# Side-chain replacements in a nanobody designed against a death domain-containing protein

The site on this target, a death domain-containing protein from Euteleosteomorpha, mixes nonpolar side chains with carboxylates and amides. A binder must cover the nonpolar surface without leaving buried polar groups unpaired. All structures and binding effects described here are computed estimates that only experiment could confirm.

Target sequence: MVRAVPSDRQLSRLASRLGSEWESVLLDLCLSTGALYCCHADHPLSLHGKVLAGLIQWRQSQGRSATVHRLLQSLQAADVHPSTLDEVFQ

Starting nanobody sequence: QVQLQESGGGLVQPGGSLRLSCAASGSTSGLLGMGWYRQTPGNQRELVATIRSRGRAFYADSLKGRFTISRENAENTVYLQMNSLKPEDTAIYYCKYLQLHEEEGILRYWGQGTQVTVSS

Co-folded model of the target and the binder:
């Protein structure tokens, strides 16, 4: 459901598969630089933790507007691997 | 809808080369990426290579160095250059097109496949 809010499972699977593009994805989703700083500070030893925290914060901040479609637009803009999209959003 | 036309398969001797092509036509806006998969009887399709909308390529680990994916942006066409072919590369090769659609989300299109046979 592209208008649904992404589940915890979808966000966790995405966080496991994003690499260096994760910050640009979150910035495109309009996460603030302060929020990104908190992702780094709260999860200093875990890239998965950083990315997941940022995605959860985006989802919470946007509520019902935090849709799978909006997430896909940001993933496309960051040129995320097609295989990642294919796997996460079955 | 997106329609995919594959070509370039055939019979080749071990050590030879083939170049597969896949042309996408129809409603092709929203490209997320294209790729090549291959399938032998009784097995699932396996990834060979993908190319992102901005041209960066990814390859299955065992195939890197022998196969090269490229894309011609103006034609919505991807190519798979296959060098140093081995009998193990014998398979049906499928093109895949991944599209972001405003209402449907991710749409997945497959070509009909092109046979590659490597034997003496």
């Amino acid at each position: 459901m592209v208008r649904a809010v992404p589940s915890d499972r979808q966000l966790s699977r995405l966080a496991s598969r994003l690499g260096s593009e994760w910050e640009s994805v979150l910035l495109d989703l309009c996460l603030s630089t302060g929020a990104l700083y908190c992702c780094h500070a709260d999860h200093p030893l875990s890239l998965h933790g950083k990315v997941l925290a940022g995605l959860i914060q985006w989802r919470q901040s946007q509520g019902r507007s935090a849709t799978v479609h909006r997430l896909l637009q940001s993933l496309q803009a960051a040129d995320v691997h097609p295989s990642t999209l294919d796997e996460v959003f079955q | 809808q997106v329609q995919l036309q594959e070509s370039g398969g055939g019979l080749v001797q071990p050590g030879g080369s083939l170049r597969l092509s896949c042309a996408a036509s129809g409603s092709t806006s929203g490209l997320l990426g294209m790729g090549w998969y291959r399938q032998t009887p009784g097995n699932q399709r396996e990834l060979v290579a993908t190319i992102r909308s901005r041209g960066r390529a990814f390859y299955a680990d065992s195939l890197k160095g022998r196969f090269t994916i490229s894309r011609e942006n103006a034609e919505n066409t991807v190519y798979l250059q296959m060098n140093s072919l081995k009998p193990e590369d014998t398979a049906i090769y499928y093109c895949k097109y991944l599209q972001l659609h405003e209402e449907e989300g991710i749409l997945r299109y497959w070509g009909q496949g092109t046979q590659v046979t490597v034997s003496s």

Numbering is sequential along each chain rather than following an antibody scheme. Initially, the binder's CDR1 meets target Q76 and L85, CDR2 covers D79, H81 and P82, and CDR3 reaches across L72, Q73, P82, L85, D86 and F89. Every replacement is in the binder, and each variant is built on and compared with the best design so far.

## 1. L100K and R108N

If L100K and R108N are introduced, binding is predicted to weaken greatly. In CDR3, L100 packs against target L72 and Q73, while R108 forms a salt bridge with D86. The variant has no reliable pose, and either the new charge beside L72 or the lost ion pair could be responsible.

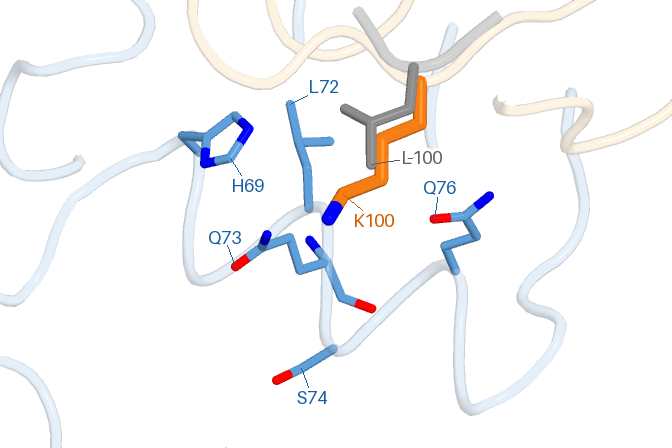
L100K near target L72 and Q73, with the old side chain gray, the new one orange and target residues blue. In every panel, a dashed line is a polar contact in that particular model; only those that persist from model to model count as bonds in the text.

## 2. S53K and I106K

Carrying S53K and I106K, the binder is expected to attach far less firmly. S53 in CDR2 hydrogen-bonds to target D79, and I106 in CDR3 rests on L72, L85 and F89. No dependable pose emerges, possibly because that nonpolar patch poorly accommodates lysine's charge.

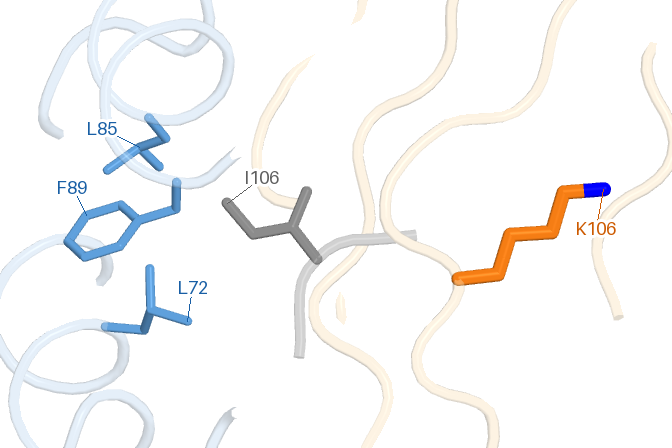
I106K beside target L72, L85 and F89.

## 3. G33V and I106Y

The variant with G33V and I106Y is modelled as a severely compromised binder. G33 in CDR1 only grazes target P82, and I106 covers the nonpolar patch. Both replacements add bulk, but without a settled pose neither can be singled out.

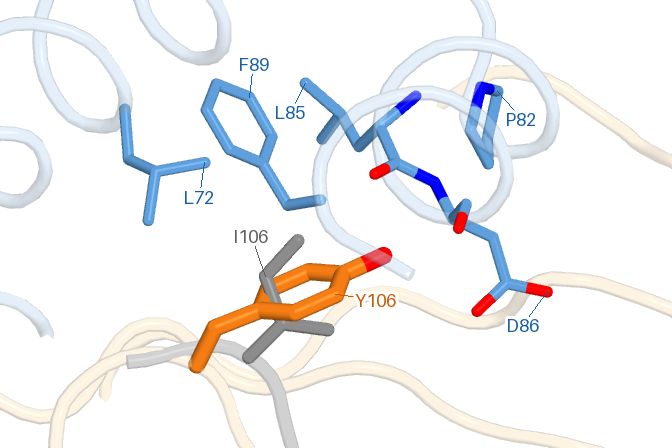
I106Y with target L72, L85, D86 and F89.

## 4. I51H, R52L and I106Y

According to the prediction, I51H, R52L and I106Y make the binder better at holding the target, and all three are carried forward. Y106 keeps isoleucine's packing partners and adds a hydrogen bond to target D86. In CDR2, L52 gives up arginine's salt bridge to D79 but still packs against D79 and P82, while H51 makes no lasting contact. Tyrosine can evidently fit at 106, which casts suspicion on G33V in variant 3.

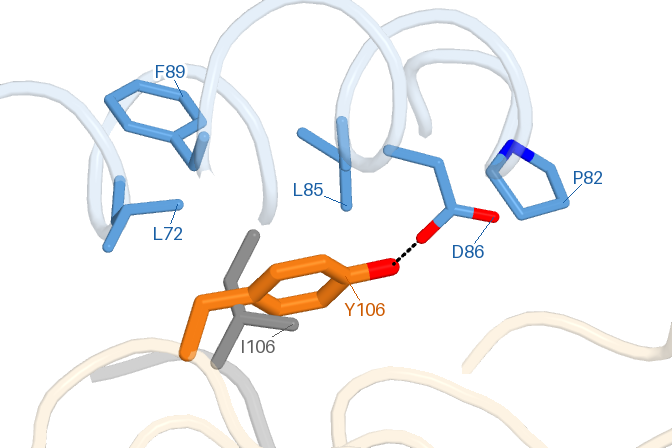
I106Y amid target L72, P82, L85, D86 and F89.

## 5. F58N, E103W and Y106M

With F58N, E103W and Y106M, the design is computed to be a much looser binder. F58, on the CDR2 side, lies against target H81 and P82, whereas E103 in CDR3 scarcely reaches V2. The pose becomes uncertain, perhaps because asparagine cannot cover the same surface as a phenyl ring, though Y106 is lost too.

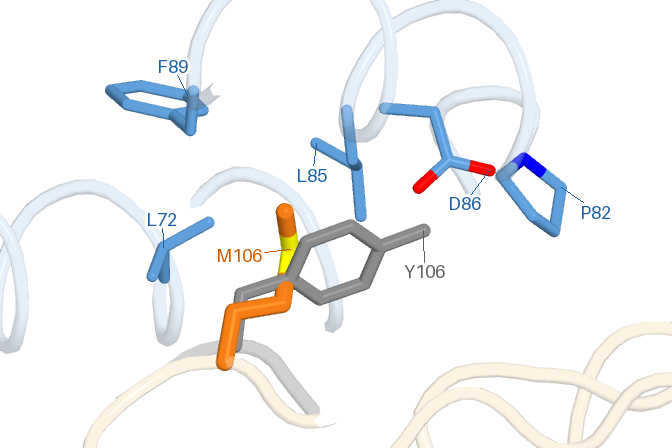
Y106M near target L85, D86 and F89.

## 6. L32D, L98K and Y106G

Following L32D, L98K and Y106G, the complex is predicted to be far less stable. L32 in CDR1 packs against target Q76, and L98 in CDR3 brushes P82. Charging both leucines and deleting the side chain at 106 plausibly strips away nonpolar contact, and no convincing pose remains.

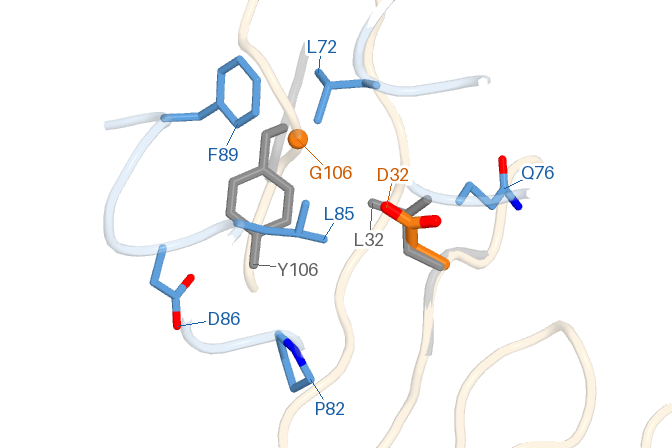
Y106G and L32D with target L72, Q76, L85 and F89.

## 7. L32I and L100Y

Introducing L32I and L100Y is expected to weaken binding sharply. The leucines contact a target helix, L32 at Q76 and L100 at H69, L72 and Q73. The variant cannot be placed reliably although neither replacement adds charge, suggesting that shape matters at one or both positions.

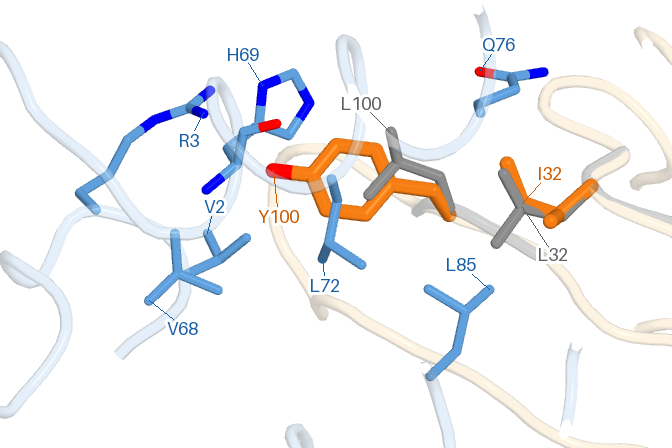
L100Y and L32I near target H69, L72 and Q76.

## 8. G55N and L100W

With G55N and L100W, the modelled binder attaches much less firmly. G55 in CDR2 has only marginal contact with target D79. Tryptophan may crowd the helix where L100 sits, or the loop may need glycine's flexibility; the unresolved pose cannot distinguish these.

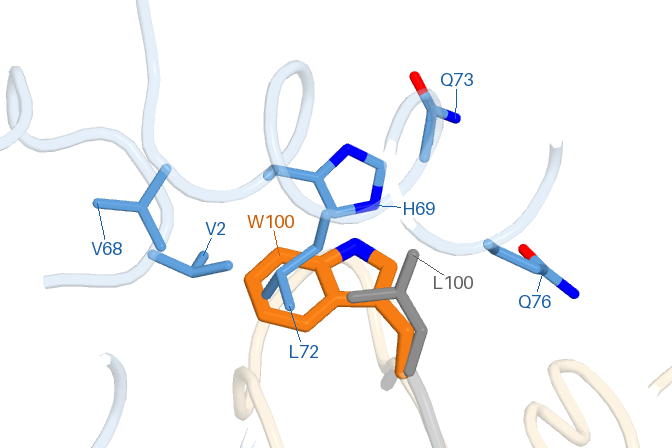
L100W beside target H69, L72 and Q73.

## 9. L32H, T50I and R56F

The L32H, T50I and R56F variant is predicted to be a badly compromised binder. L32 meets target Q76, and in CDR2 T50 meets P82 and R56 meets D79. No trustworthy pose is found. Removing a positive charge beside D79 is one possible cost among the three.

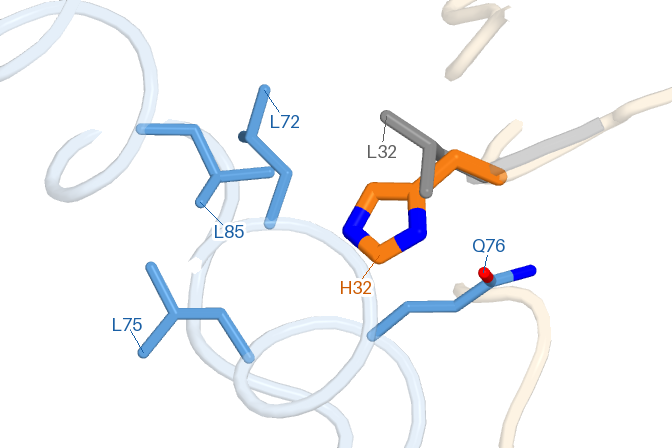
L32H near target L72, Q76 and L85.

## 10. E102Y

In the prediction, E102Y makes the binder better at holding the target, and it is retained. This CDR3 position trades a backbone hydrogen bond to target R3 for glancing contact with V2 and H69, while binder R54 gains a salt bridge to D79. The local contacts do not explain the gain, although removing a negative charge may help against an acidic site.

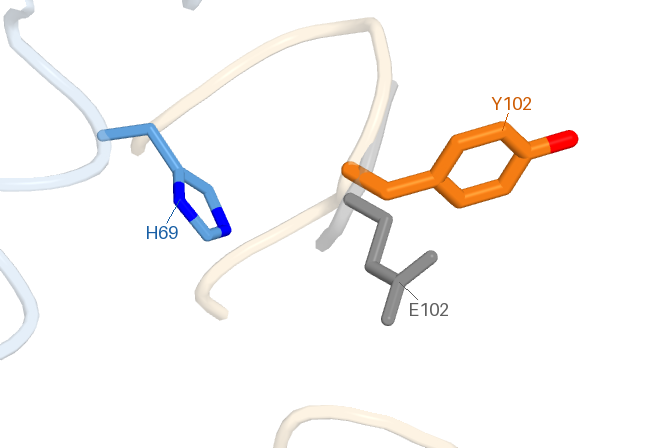
E102Y next to target H69.

## 11. F58L

F58L alone yields a computed binder that is far looser than the best design so far. F58 packs against target H81 and P82, and with leucine no pose is well defined. Nonpolar character alone thus seems insufficient: a flat aromatic face probably suits the histidine and proline rings, consistent with F58N in variant 5.

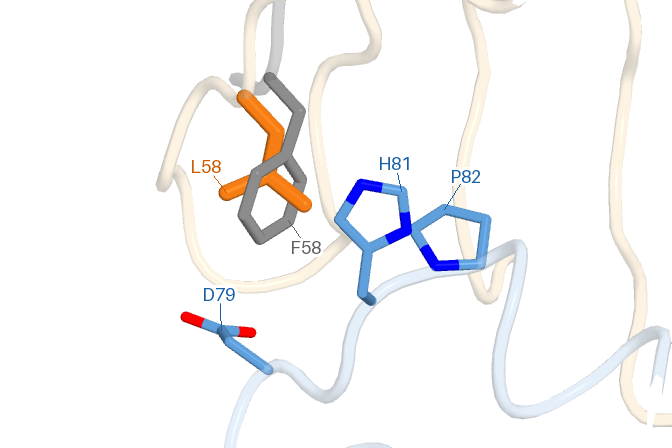
F58L beside target H81 and P82.

## 12. L52K, Y102F and G105S

After L52K, Y102F and G105S, the modelled complex is much less stable. L52 packs against target D79 and P82, while Y102 and G105 in CDR3 only skim the target near V2. Lysine could in principle pair with D79, but no clear pose results, and the cause is unresolved.

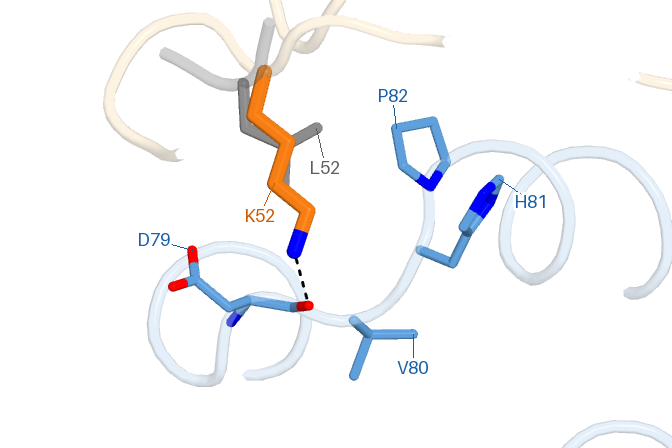
L52K near target D79 and P82.

## 13. S53D, L100Q and Y106L

If S53D, L100Q and Y106L are introduced, predicted binding falls steeply. S53 now hydrogen-bonds to target Q76, L100 covers H69 and L72, and Y106 bonds to D86. The variant lacks a credible pose. Aspartate may be repelled by nearby D79, and glutamine may suit L72 poorly.

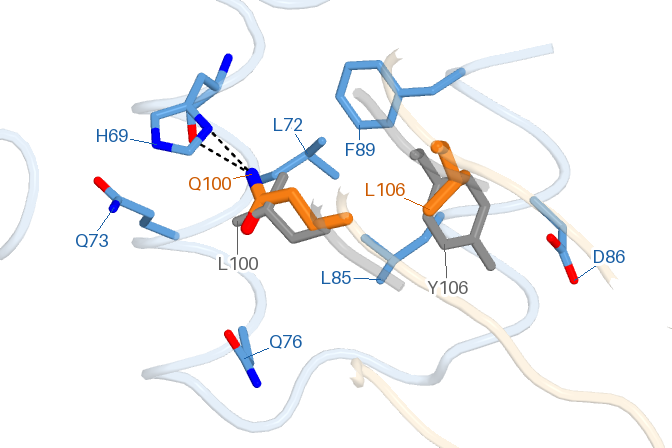
Y106L and L100Q with target H69, L72, D86 and F89.

## 14. G33S and L52T

Carrying G33S and L52T, the binder is predicted to attach less firmly. S33 adds contact with target P82, and T52 keeps its P82 packing while hydrogen-bonding to D79. Binder R54 loses contact with Q76, but these changes do not clearly account for the decline.

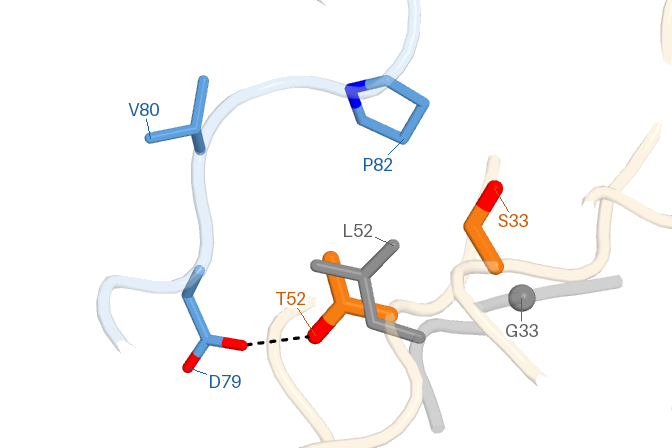
L52T and G33S near target D79 and P82.

## 15. L52G, R56Q and L100F

The variant combining L52G, R56Q and L100F is modelled as a heavily compromised binder, with no assured pose. It removes the side chain against target D79 and P82, neutralizes another beside D79, and sets a ring where leucine meets H69 and L72. Any of these could contribute.

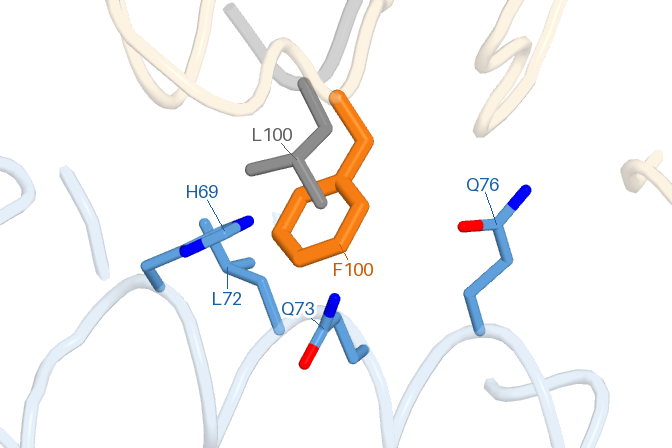
L100F near target H69, L72 and Q73.

## 16. L52T and Y106L

By the prediction, L52T and Y106L improve the binder's hold, and both are kept. T52 adds a hydrogen bond to target D79 while still packing against D79 and P82. L106 retains only the F89 contact, but binder L32 regains L85, Y37 bonds to S83 and F58 reaches V80. Both replacements appeared in earlier setbacks, which suggests that their companions were responsible or that context matters.

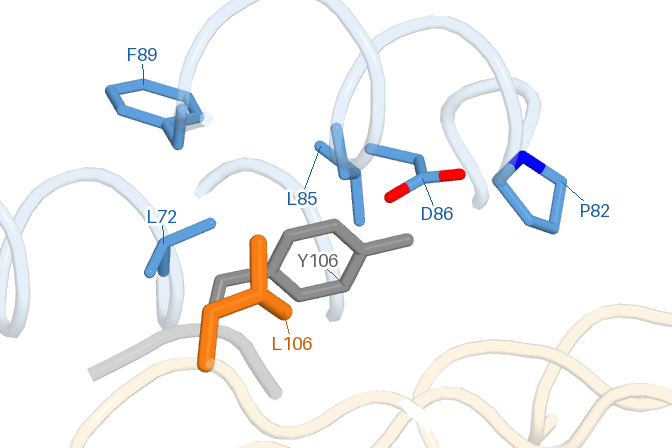
Y106L with target L72, L85, D86 and F89.

## 17. R54Y and H101L

With R54Y and H101L, the design is computed to be a tighter binder, and both are carried forward. In CDR2, Y54 exchanges arginine's hydrogen bond to the target A77 backbone for packing across Q76, A77 and D79. In CDR3, L101 grazes H69 as histidine did, while Y102 and E103 gain polar contacts with target R3. The ring's broader coverage may help, but neither replacement is tested alone.

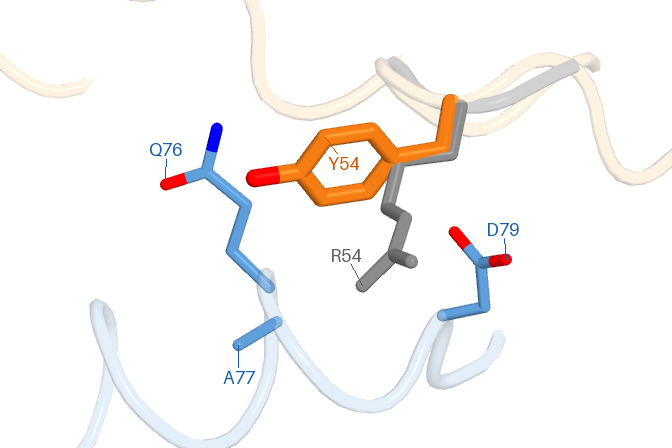
R54Y beside target Q76, A77 and D79.

## 18. T50Y, T52R and Y54F

Following T50Y, T52R and Y54F, the complex is expected to be far less stable, and its pose is indeterminate. Both threonines sit against target P82, where larger residues may crowd one another, and Y54 loses its hydroxyl. Arginine occupied position 52 at the start, so any penalty from it probably depends on its neighbors.

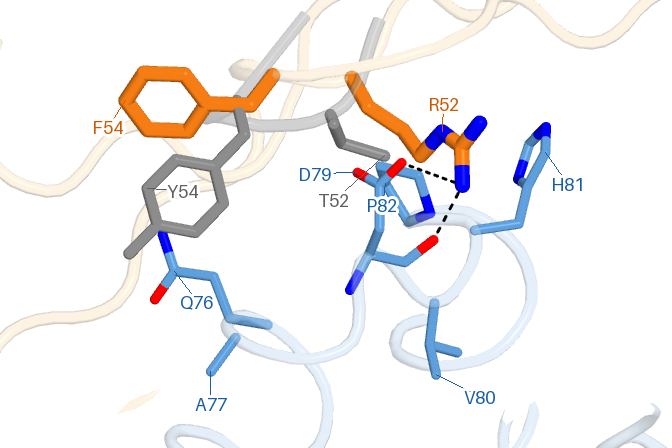
T52R and Y54F near target Q76, D79 and P82.

## What the predictions favor

Variant 17 is the best design overall, with a confidently modelled interface and predicted binding far better than the starting nanobody's. It carries I51H, R52T, R54Y, H101L, E102Y and I106L.

Final sequence: QVQLQESGGGLVQPGGSLRLSCAASGSTSGLLGMGWYRQTPGNQRELVATHTSYGRAFYADSLKGRFTISRENAENTVYLQMNSLKPEDTAIYYCKYLQLLYEEGLLRYWGQGTQVTVSS

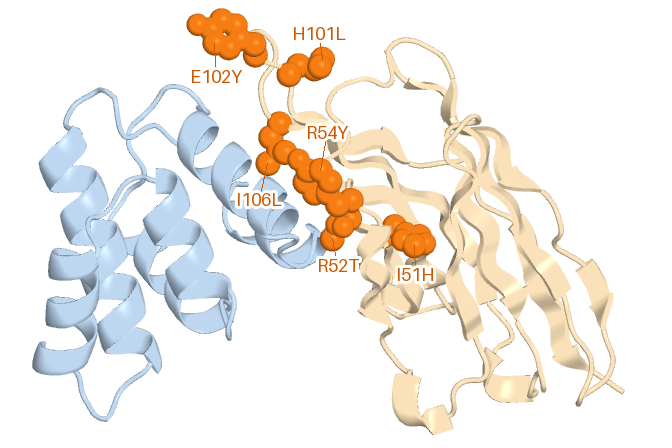
The final complex, with the target pale blue, the binder pale orange and side chains that differ from the start as orange spheres.

Around target Q76 to P82, the predictions favor small hydroxyl-bearing residues at binder positions 50, 52 and 53, tyrosine at 54, arginine at 56 beside D79, and phenylalanine at 58 against H81 and P82. Along the helices, they favor leucines at 32, 98 and 100, and leucine or tyrosine at 106 against F89. Binder K96 and R108 pair with target D86, while Y102 and E103 engage R3.

The changes to avoid are loss of the ring at 58, charge on the nonpolar contacts, and replacement of G33, L32 or L100, which accompanies only setbacks. Only the gain from E102Y and the loss from F58L are isolated; the other preferences are inferred from combined replacements and modelled contacts.